Side-chain swaps in a nanobody against coenzyme PQQ synthesis protein D

The starting design is a 125-residue nanobody that lays its CDR3 loop along a strand of the target, coenzyme PQQ synthesis protein D from Actinomycetes. All structures and binding effects are model predictions, and experiments might show otherwise.

Target sequence: MDPTPVTRTRPSTVEVSVTDRPRPARHVRLDYSRTRQCRILLHPEAVVVLNGTGAAVLELCDGRHTVAEIVSELGTRYRSVPEEEVRRFVGRLVARHWLELTDG

Starting design: EVQLVESGGGLVQPGGSLRLSCAASGFTFSSYGMSWVRQAPGKGLEWVATINHDGSEKYYVDSVKGRFTISRDNAKKSLYLQMNSLRAEDTAVYYCARADPFLAYVLTASYFDHRGQGTLVTVSS

Co-folded model of the target and the binder:
């Protein structure tokens, strides 16, 4: 009988709570690219170019807004950005070490 | 199980046109953005264009703006690239790739986790 479950390999996403406060990870910054005319995350090994919805989310990822607050703010300007999709997006970026979560 | 199959490449003269297609299966196509990337002989991957899940946002590398048009048909699970006014520097193997719904693209070799085997476009006199 196997005594313990096998620990999962690193996931492609991280579980994110609506009370988490995301911000750019260390060595990552949110910037504007004049050449690309769009918002980007700059990482030493990657340039992450955001689409319009992604930029709206990331502009609020300042370590002060909870995910719940981010979703609420987007809802005043965008009718259909579901909370679960925002949480999953943030989770994918945390898994890649492009964002980090802070609790106050 | 994610499968992406590109087609429509070929030999074309400068100034000519081609339309590339990508047939997708094994995932909910309408939930993902899609990209075209290309690899010229002896070069690294270059991002070409991205389209979001419903086609409302389209992004292009500067060198193809005004010449290439990305489009999708979610009912047919298909992605397209219309290439007009082709130039010799457009010669490459073209790949379609799945993209994050919130990102336009990522410039790193390791990000495109699912791409097809490619279709060759040769622009030559």
């Amino acid at each position: 009988m196997d005594p313990t479950p096998v620990t999962r390999t690193r996931p492609s996403t991280v579980e994110v709570s609506v009370t988490d406060r995301p911000r750019p990870a260390r060595h990552v910054r949110l910037d504007y690219s004049r050449t690309r005319q769009c918002r980007i995350l700059l990482h030493p090994e990657a340039v992450v170019v955001l689409n319009g919805t992604g930029a709206a989310v990331l502009e609020l990822c300042d370590g002060r807004h909870t995910v719940a607050e981010i979703v609420s703010e987007l809802g005043t300007r965008y009718r259909s950005v579901p909370e679960e999709e925002v949480r999953r997006f943030v989770g994918r970026l945390v898994a890649r070490h492009w964002l980090e979560l802070t609790d106050g | 199980e994610v499968q992406l199959v590109e087609s429509g490449g070929g030999l074309v003269q400068p100034g000519g046109s081609l339309r590339l297609s990508c047939a997708a299966s094994g995932f909910t196509f309408s939930s993902y953005g899609m990209s075209w990337v290309r690899q010229a002989p002896g070069k690294g991957l270059e991002w070409v264009a991205t389209i979001n899940h419903d086609g409302s946002e389209k992004y292009y590398v500067d060198s193809v703006k005004g010449r290439f048009t990305i489009s999708r048909d979610n009912a047919k699970k298909s992605l397209y690239l219309q290439m007009n006014s082709l130039r010799a520097e457009d010669t490459a193997v073209y790949y379609c790739a799945r993209a994050d719904p919130f990102l336009a693209y990522v410039l790193t070799a390791s990000y495109f986790d699912h791409r097809g085997q490619g279709t060759l476009v040769t622009v030559s006199s």

Numbering runs sequentially along each chain, without an antibody scheme. Binder Phe102, Ala104, Tyr105 and Leu107 pair backbone to backbone with the target stretch from Val47 to Asn51. Binder Phe102 also rests against the target's helices, and binder Asp100 forms a salt bridge with target Arg92. Each variant is made from, and compared with, the best design so far. Swaps carry forward only where stated.

(1) Ser110→Tyr is likely, relative to the starting design, to be detrimental to predicted binding. This CDR3 serine only grazes target Arg96, and the tyrosine variant cannot be placed reliably. The ring may be too bulky here, but so faint a contact explains little.

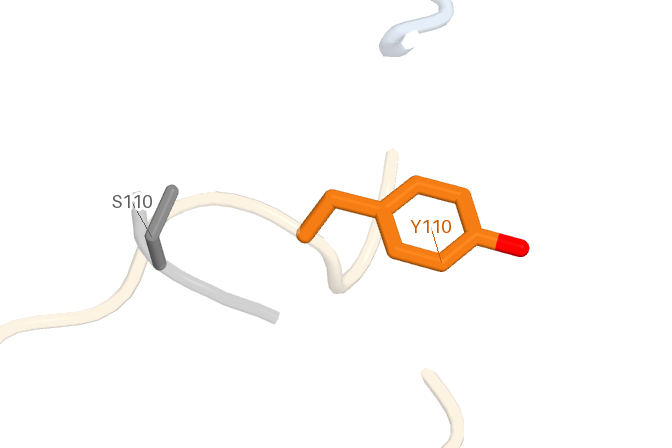
Ser110→Tyr laid onto the earlier pose, old side chain gray and new orange, with no target residue (otherwise blue) near enough to draw. Here and below, any dashes link polar atoms that lie close in one sampled model; the text follows the consensus of the predictions, so the two can differ.

(2) With Pro101→Gly, the binder is predicted to bind far less avidly. The backbone of this CDR3 proline hydrogen-bonds to target Asn51, whereas the variant has no dependable pose. Glycine could make the same bond, so the loss probably reflects the rigidity that proline gives the loop.

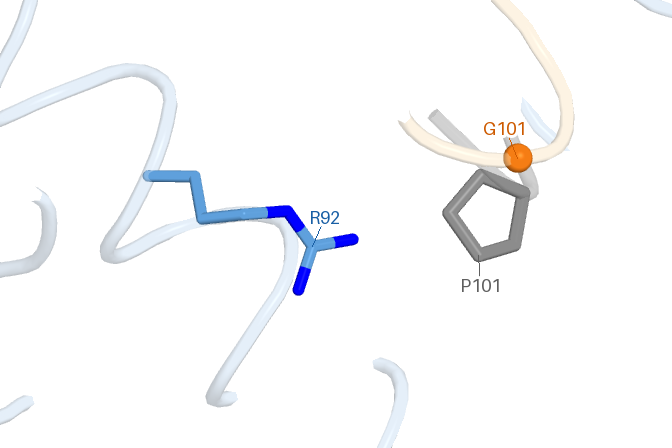
Pro101→Gly laid onto the earlier pose, with target Arg92.

(3) For Tyr105→Gln with Leu107→Phe, both in CDR3, the computed result is a loss of binding. Binder Tyr105 hydrogen-bonds to target Arg36 and lies against Val49, while binder Leu107 rests on target Val47. The variant's placement is uncertain. Either swap could disturb the fit along the strand, and their effects cannot be separated.

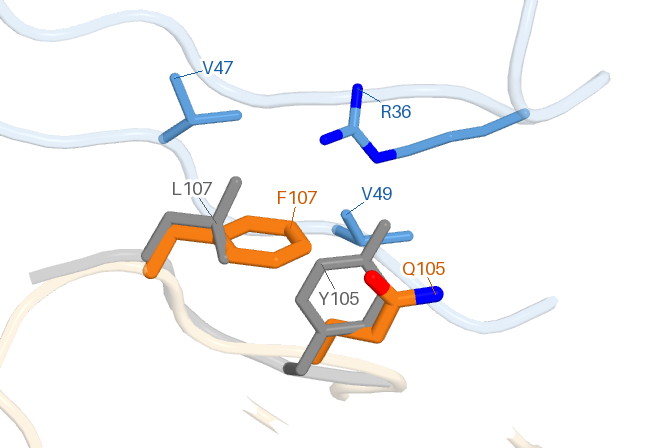
Tyr105→Gln and Leu107→Phe, with target Arg36, Val47 and Val49.

(4) What Phe102→Leu and Tyr111→Asp do together is greatly reduce predicted binding. In CDR3, Phe102 contacts target Thr53, Gly54, Val57, Glu85 and Phe89, and Tyr111 leans on target Arg96 and Trp98. No convincing complex emerges. Lost aromatic surface is a plausible cause, though neither swap is isolated.

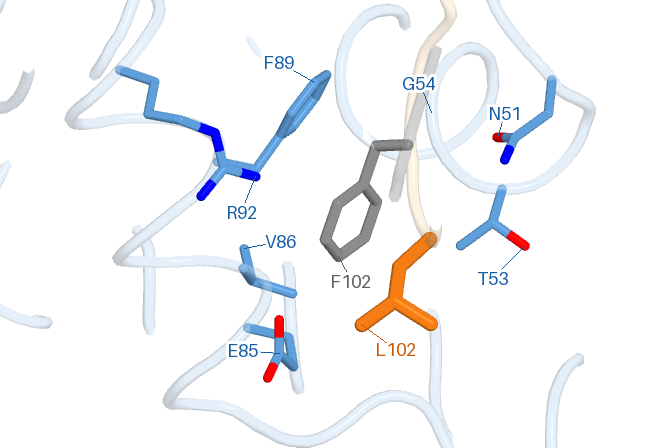
Phe102→Leu, with target residues including Thr53, Gly54, Glu85 and Phe89.

(5) The verdict on Ala104→Gln is that modelled binding holds about steady. This CDR3 position keeps its backbone bond and packing with target Val49, and glutamine also reaches target Asn51 and hydrogen-bonds to the Leu50 backbone. The pose shifts: binder Tyr111 meets target Arg92 and Leu93, while binder Val106 leaves target Trp98. These changes may offset one another.

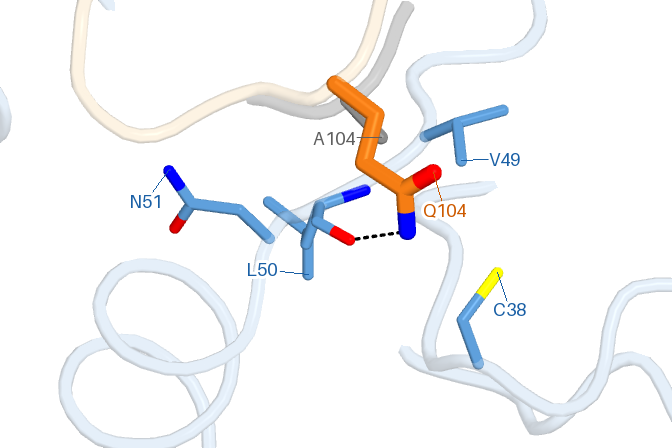
Ala104→Gln, with target Cys38, Val49, Leu50 and Asn51.

(6) Ala104→Leu is expected to be roughly neutral for binding. Leucine preserves alanine's contacts with target Val49 and spreads onto Leu50 and Asn51, again with a shifted pose. The position seems to accommodate longer side chains, polar or nonpolar, without profiting from them.

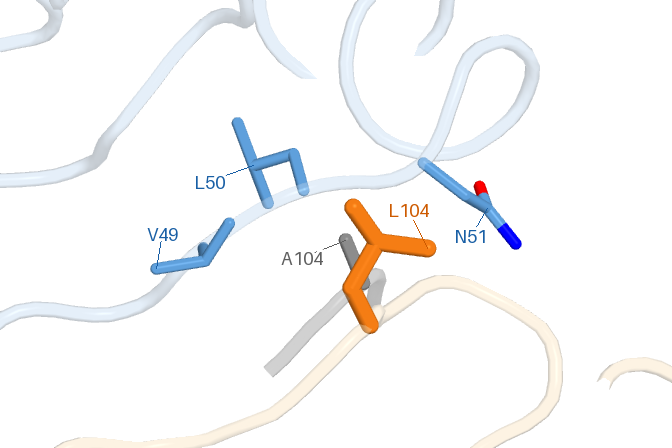
Ala104→Leu, with target Val49, Leu50 and Asn51.

(7) With Phe102→Gly, the modelled binder may well hold the target far less avidly. Glycine removes the ring lodged against target Thr53, Gly54, Val57, Glu85 and Phe89, and no trustworthy pose remains. Backbone pairing with target Asn51 is still chemically possible, which points to lost packing, perhaps compounded by a looser loop.

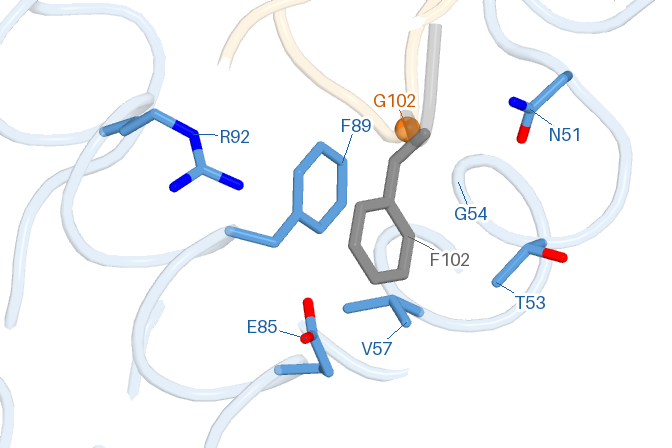
Phe102→Gly, with target residues including Thr53, Gly54, Val57 and Phe89.

(8) For Tyr59→Asn, the result is a loss in predicted binding. This CDR2 tyrosine only brushes target Asn51, and the variant's position is unresolved. That light contact hardly accounts for the loss, although the ring might help support neighbouring CDR3.

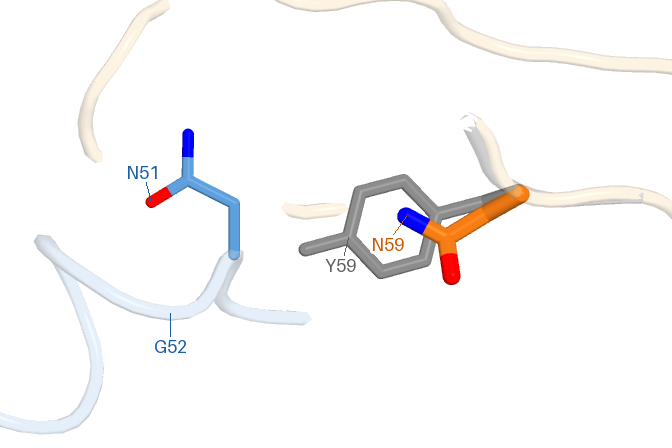
Tyr59→Asn laid onto the earlier pose, with target Asn51 and Gly52.

(9) In essence, Pro101→Gly with Leu103→Phe sharply reduces computed binding. In CDR3, the proline backbone bonds to target Asn51 and the leucine nestles against target Val48 and Phe89. The variant cannot be positioned with confidence. Since the glycine swap alone gives a large loss, phenylalanine's own effect is unknown.

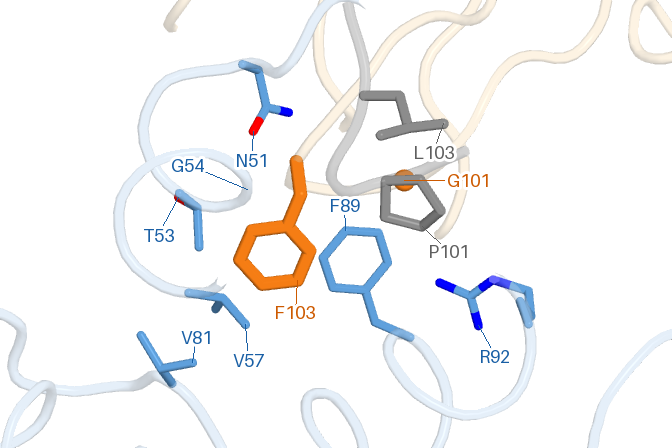
Pro101→Gly and Leu103→Phe laid onto the earlier pose, with target residues including Asn51, Phe89 and Arg92.

(10) The verdict on Tyr105→Trp is much worse predicted binding. Tyrosine covers target Val49 while hydrogen-bonding to Arg36, and tryptophan yields no settled pose. Its larger ring system lacks the hydroxyl and probably cannot reproduce that arrangement, so being aromatic appears insufficient.

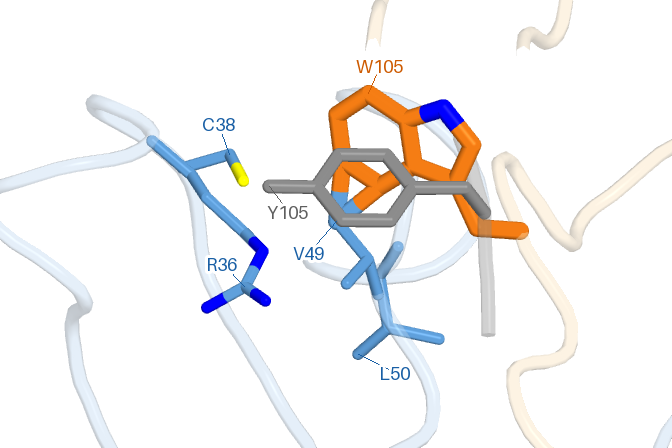
Tyr105→Trp, with target Arg36, Cys38, Val49 and Leu50.

(11) Leu103→Lys is predicted to be highly detrimental to binding. Leucine occupies a nonpolar patch between strand and helix, formed by target Val48 and Phe89, and the lysine variant finds no reliable placement. Burying a charge there would presumably be costly.

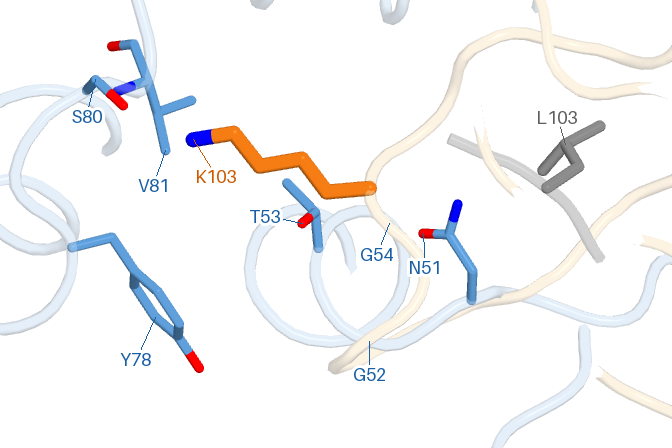
Leu103→Lys laid onto the earlier pose, with target residues including Asn51, Thr53, Tyr78 and Val81.

(12) With Thr108→Ser, the binder is expected to bind more avidly. Both residues sit against target Ala46 on the strand, so the contacts do not explain the gain. Removing threonine's methyl branch may let CDR3 settle more comfortably. Ser108 is carried forward in the best design so far.

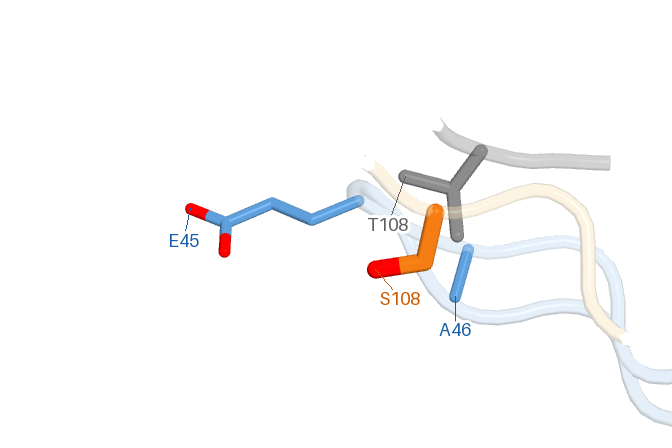
Thr108→Ser, with target Glu45 and Ala46.

(13) For Tyr105→Val with Ser108→Pro, the computed result is a gain in binding. Valine keeps the backbone bond and packing with target Val49 but loses the hydrogen bond to Arg36, and proline merely skims target Glu45 and Ala46. Binder Glu57 gains a hydrogen bond to the backbone of target Gly52, binder Tyr111 reaches target Ala46, and binder Leu107 stops packing against target Val47. Proline may hold the loop in a useful shape, but this variant alone cannot assign credit. Both swaps are carried forward.

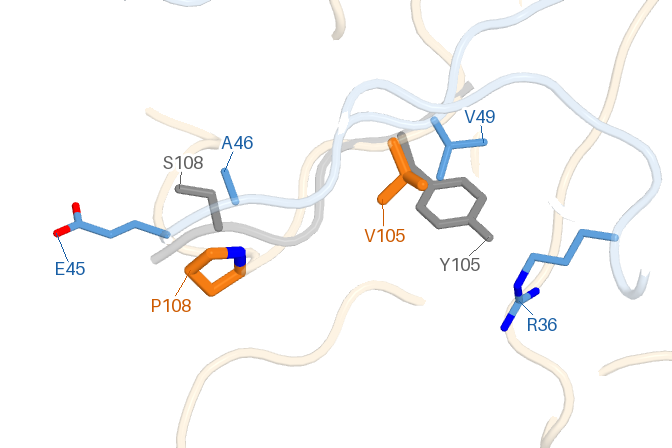
Tyr105→Val and Ser108→Pro, with target Arg36, Glu45, Ala46 and Val49.

(14) What Val105→Tyr does is greatly boost predicted binding. The restored tyrosine keeps the contacts with target Val49 and regains the hydrogen bond to Arg36, which valine's short nonpolar side chain cannot make. Binder Tyr59 also settles against target Cys38. The previous gain therefore seems to come from Pro108, despite the valine. Tyr105 joins Pro108 in the best design so far.

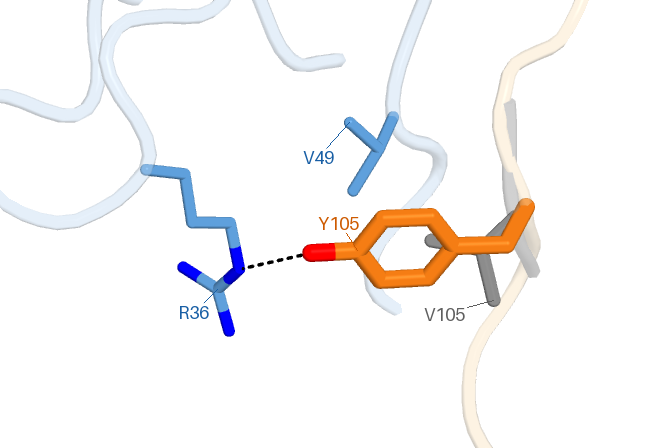
Val105→Tyr, with target Arg36 and Val49.

(15) The verdict on Asn52→Phe with Ser110→Ile is far poorer modelled binding. In CDR2, phenylalanine presses on target Asn51, which the original asparagine scarcely reaches. Neither residue at CDR3 position 110 makes lasting target contact. Binder Pro108 now rests on target Ala46, but binder Tyr59 loses target Asn51 and binder Glu57 loses its bond to target Gly52. The new ring may displace its CDR2 neighbours, although isoleucine could also contribute.

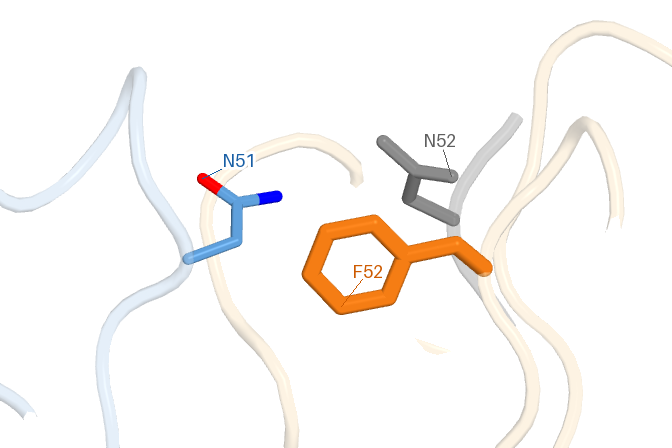
Asn52→Phe, with target Asn51.

(16) Asp100→Asn is likely to be strongly detrimental to predicted binding. This CDR3 aspartate forms the salt bridge with Arg92 on a target helix, and the variant has no credible pose. Asparagine is similar in size but neutral, suggesting that the negative charge is what matters.

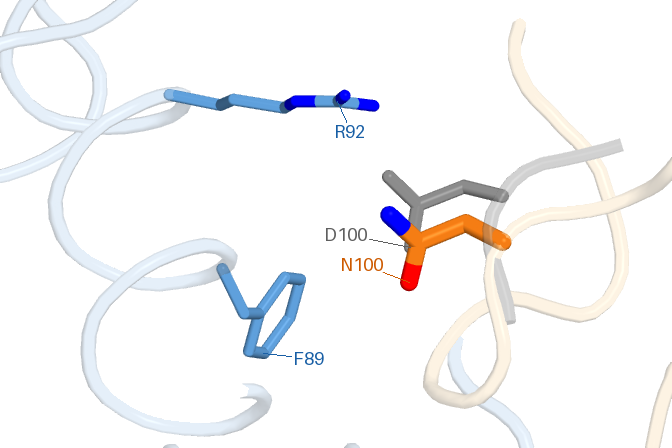
Asp100→Asn, with target Phe89 and Arg92.

(17) With Pro108→Val, the binder is predicted to bind far less avidly. Proline makes only glancing contact with target Glu45 and Ala46, yet the valine variant cannot be reliably placed. Loop shape is the likelier explanation: valine lacks proline's backbone constraint and, like threonine, branches close to the backbone.

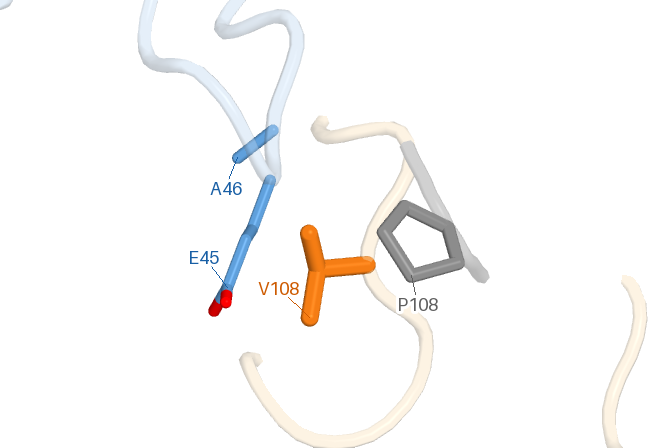
Pro108→Val, with target Glu45 and Ala46.

The best design overall is variant 14, which differs from the start only by Thr108→Pro. Its predicted binding is far better than the start's, and its interface is modelled with confidence.

Final design: EVQLVESGGGLVQPGGSLRLSCAASGFTFSSYGMSWVRQAPGKGLEWVATINHDGSEKYYVDSVKGRFTISRDNAKKSLYLQMNSLRAEDTAVYYCARADPFLAYVLPASYFDHRGQGTLVTVSS

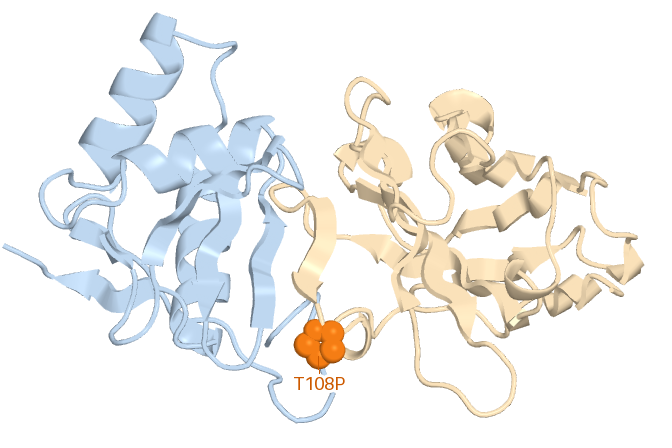
The whole final complex, target pale blue and binder pale orange, with the changed side chain, Pro108, as orange spheres.

The predictions favor a CDR3 that pairs its backbone with target Val47, Val49 and Asn51 and covers the adjoining nonpolar surface. Binder Phe102 supplies a large ring against the helices, Leu103 an uncharged side chain on target Val48 and Phe89, and Val106 and Tyr111 cover for target Trp98. The target's arginines favor specific partners: a negative charge at binder position 100 for Arg92, and tyrosine at binder position 105 for Arg36. Prolines are preferred at binder positions 101 and 108, probably for loop shape. In CDR2, Tyr59 lies on target Cys38 and Asn51, and Glu57 bonds to target Gly52.

Binder position 104 accepts alanine, glutamine or leucine about equally. The predictions argue against glycine at 101 or 102, lysine at 103, tryptophan or valine at 105, asparagine at 59 or 100, threonine or valine at 108, and tyrosine at 110.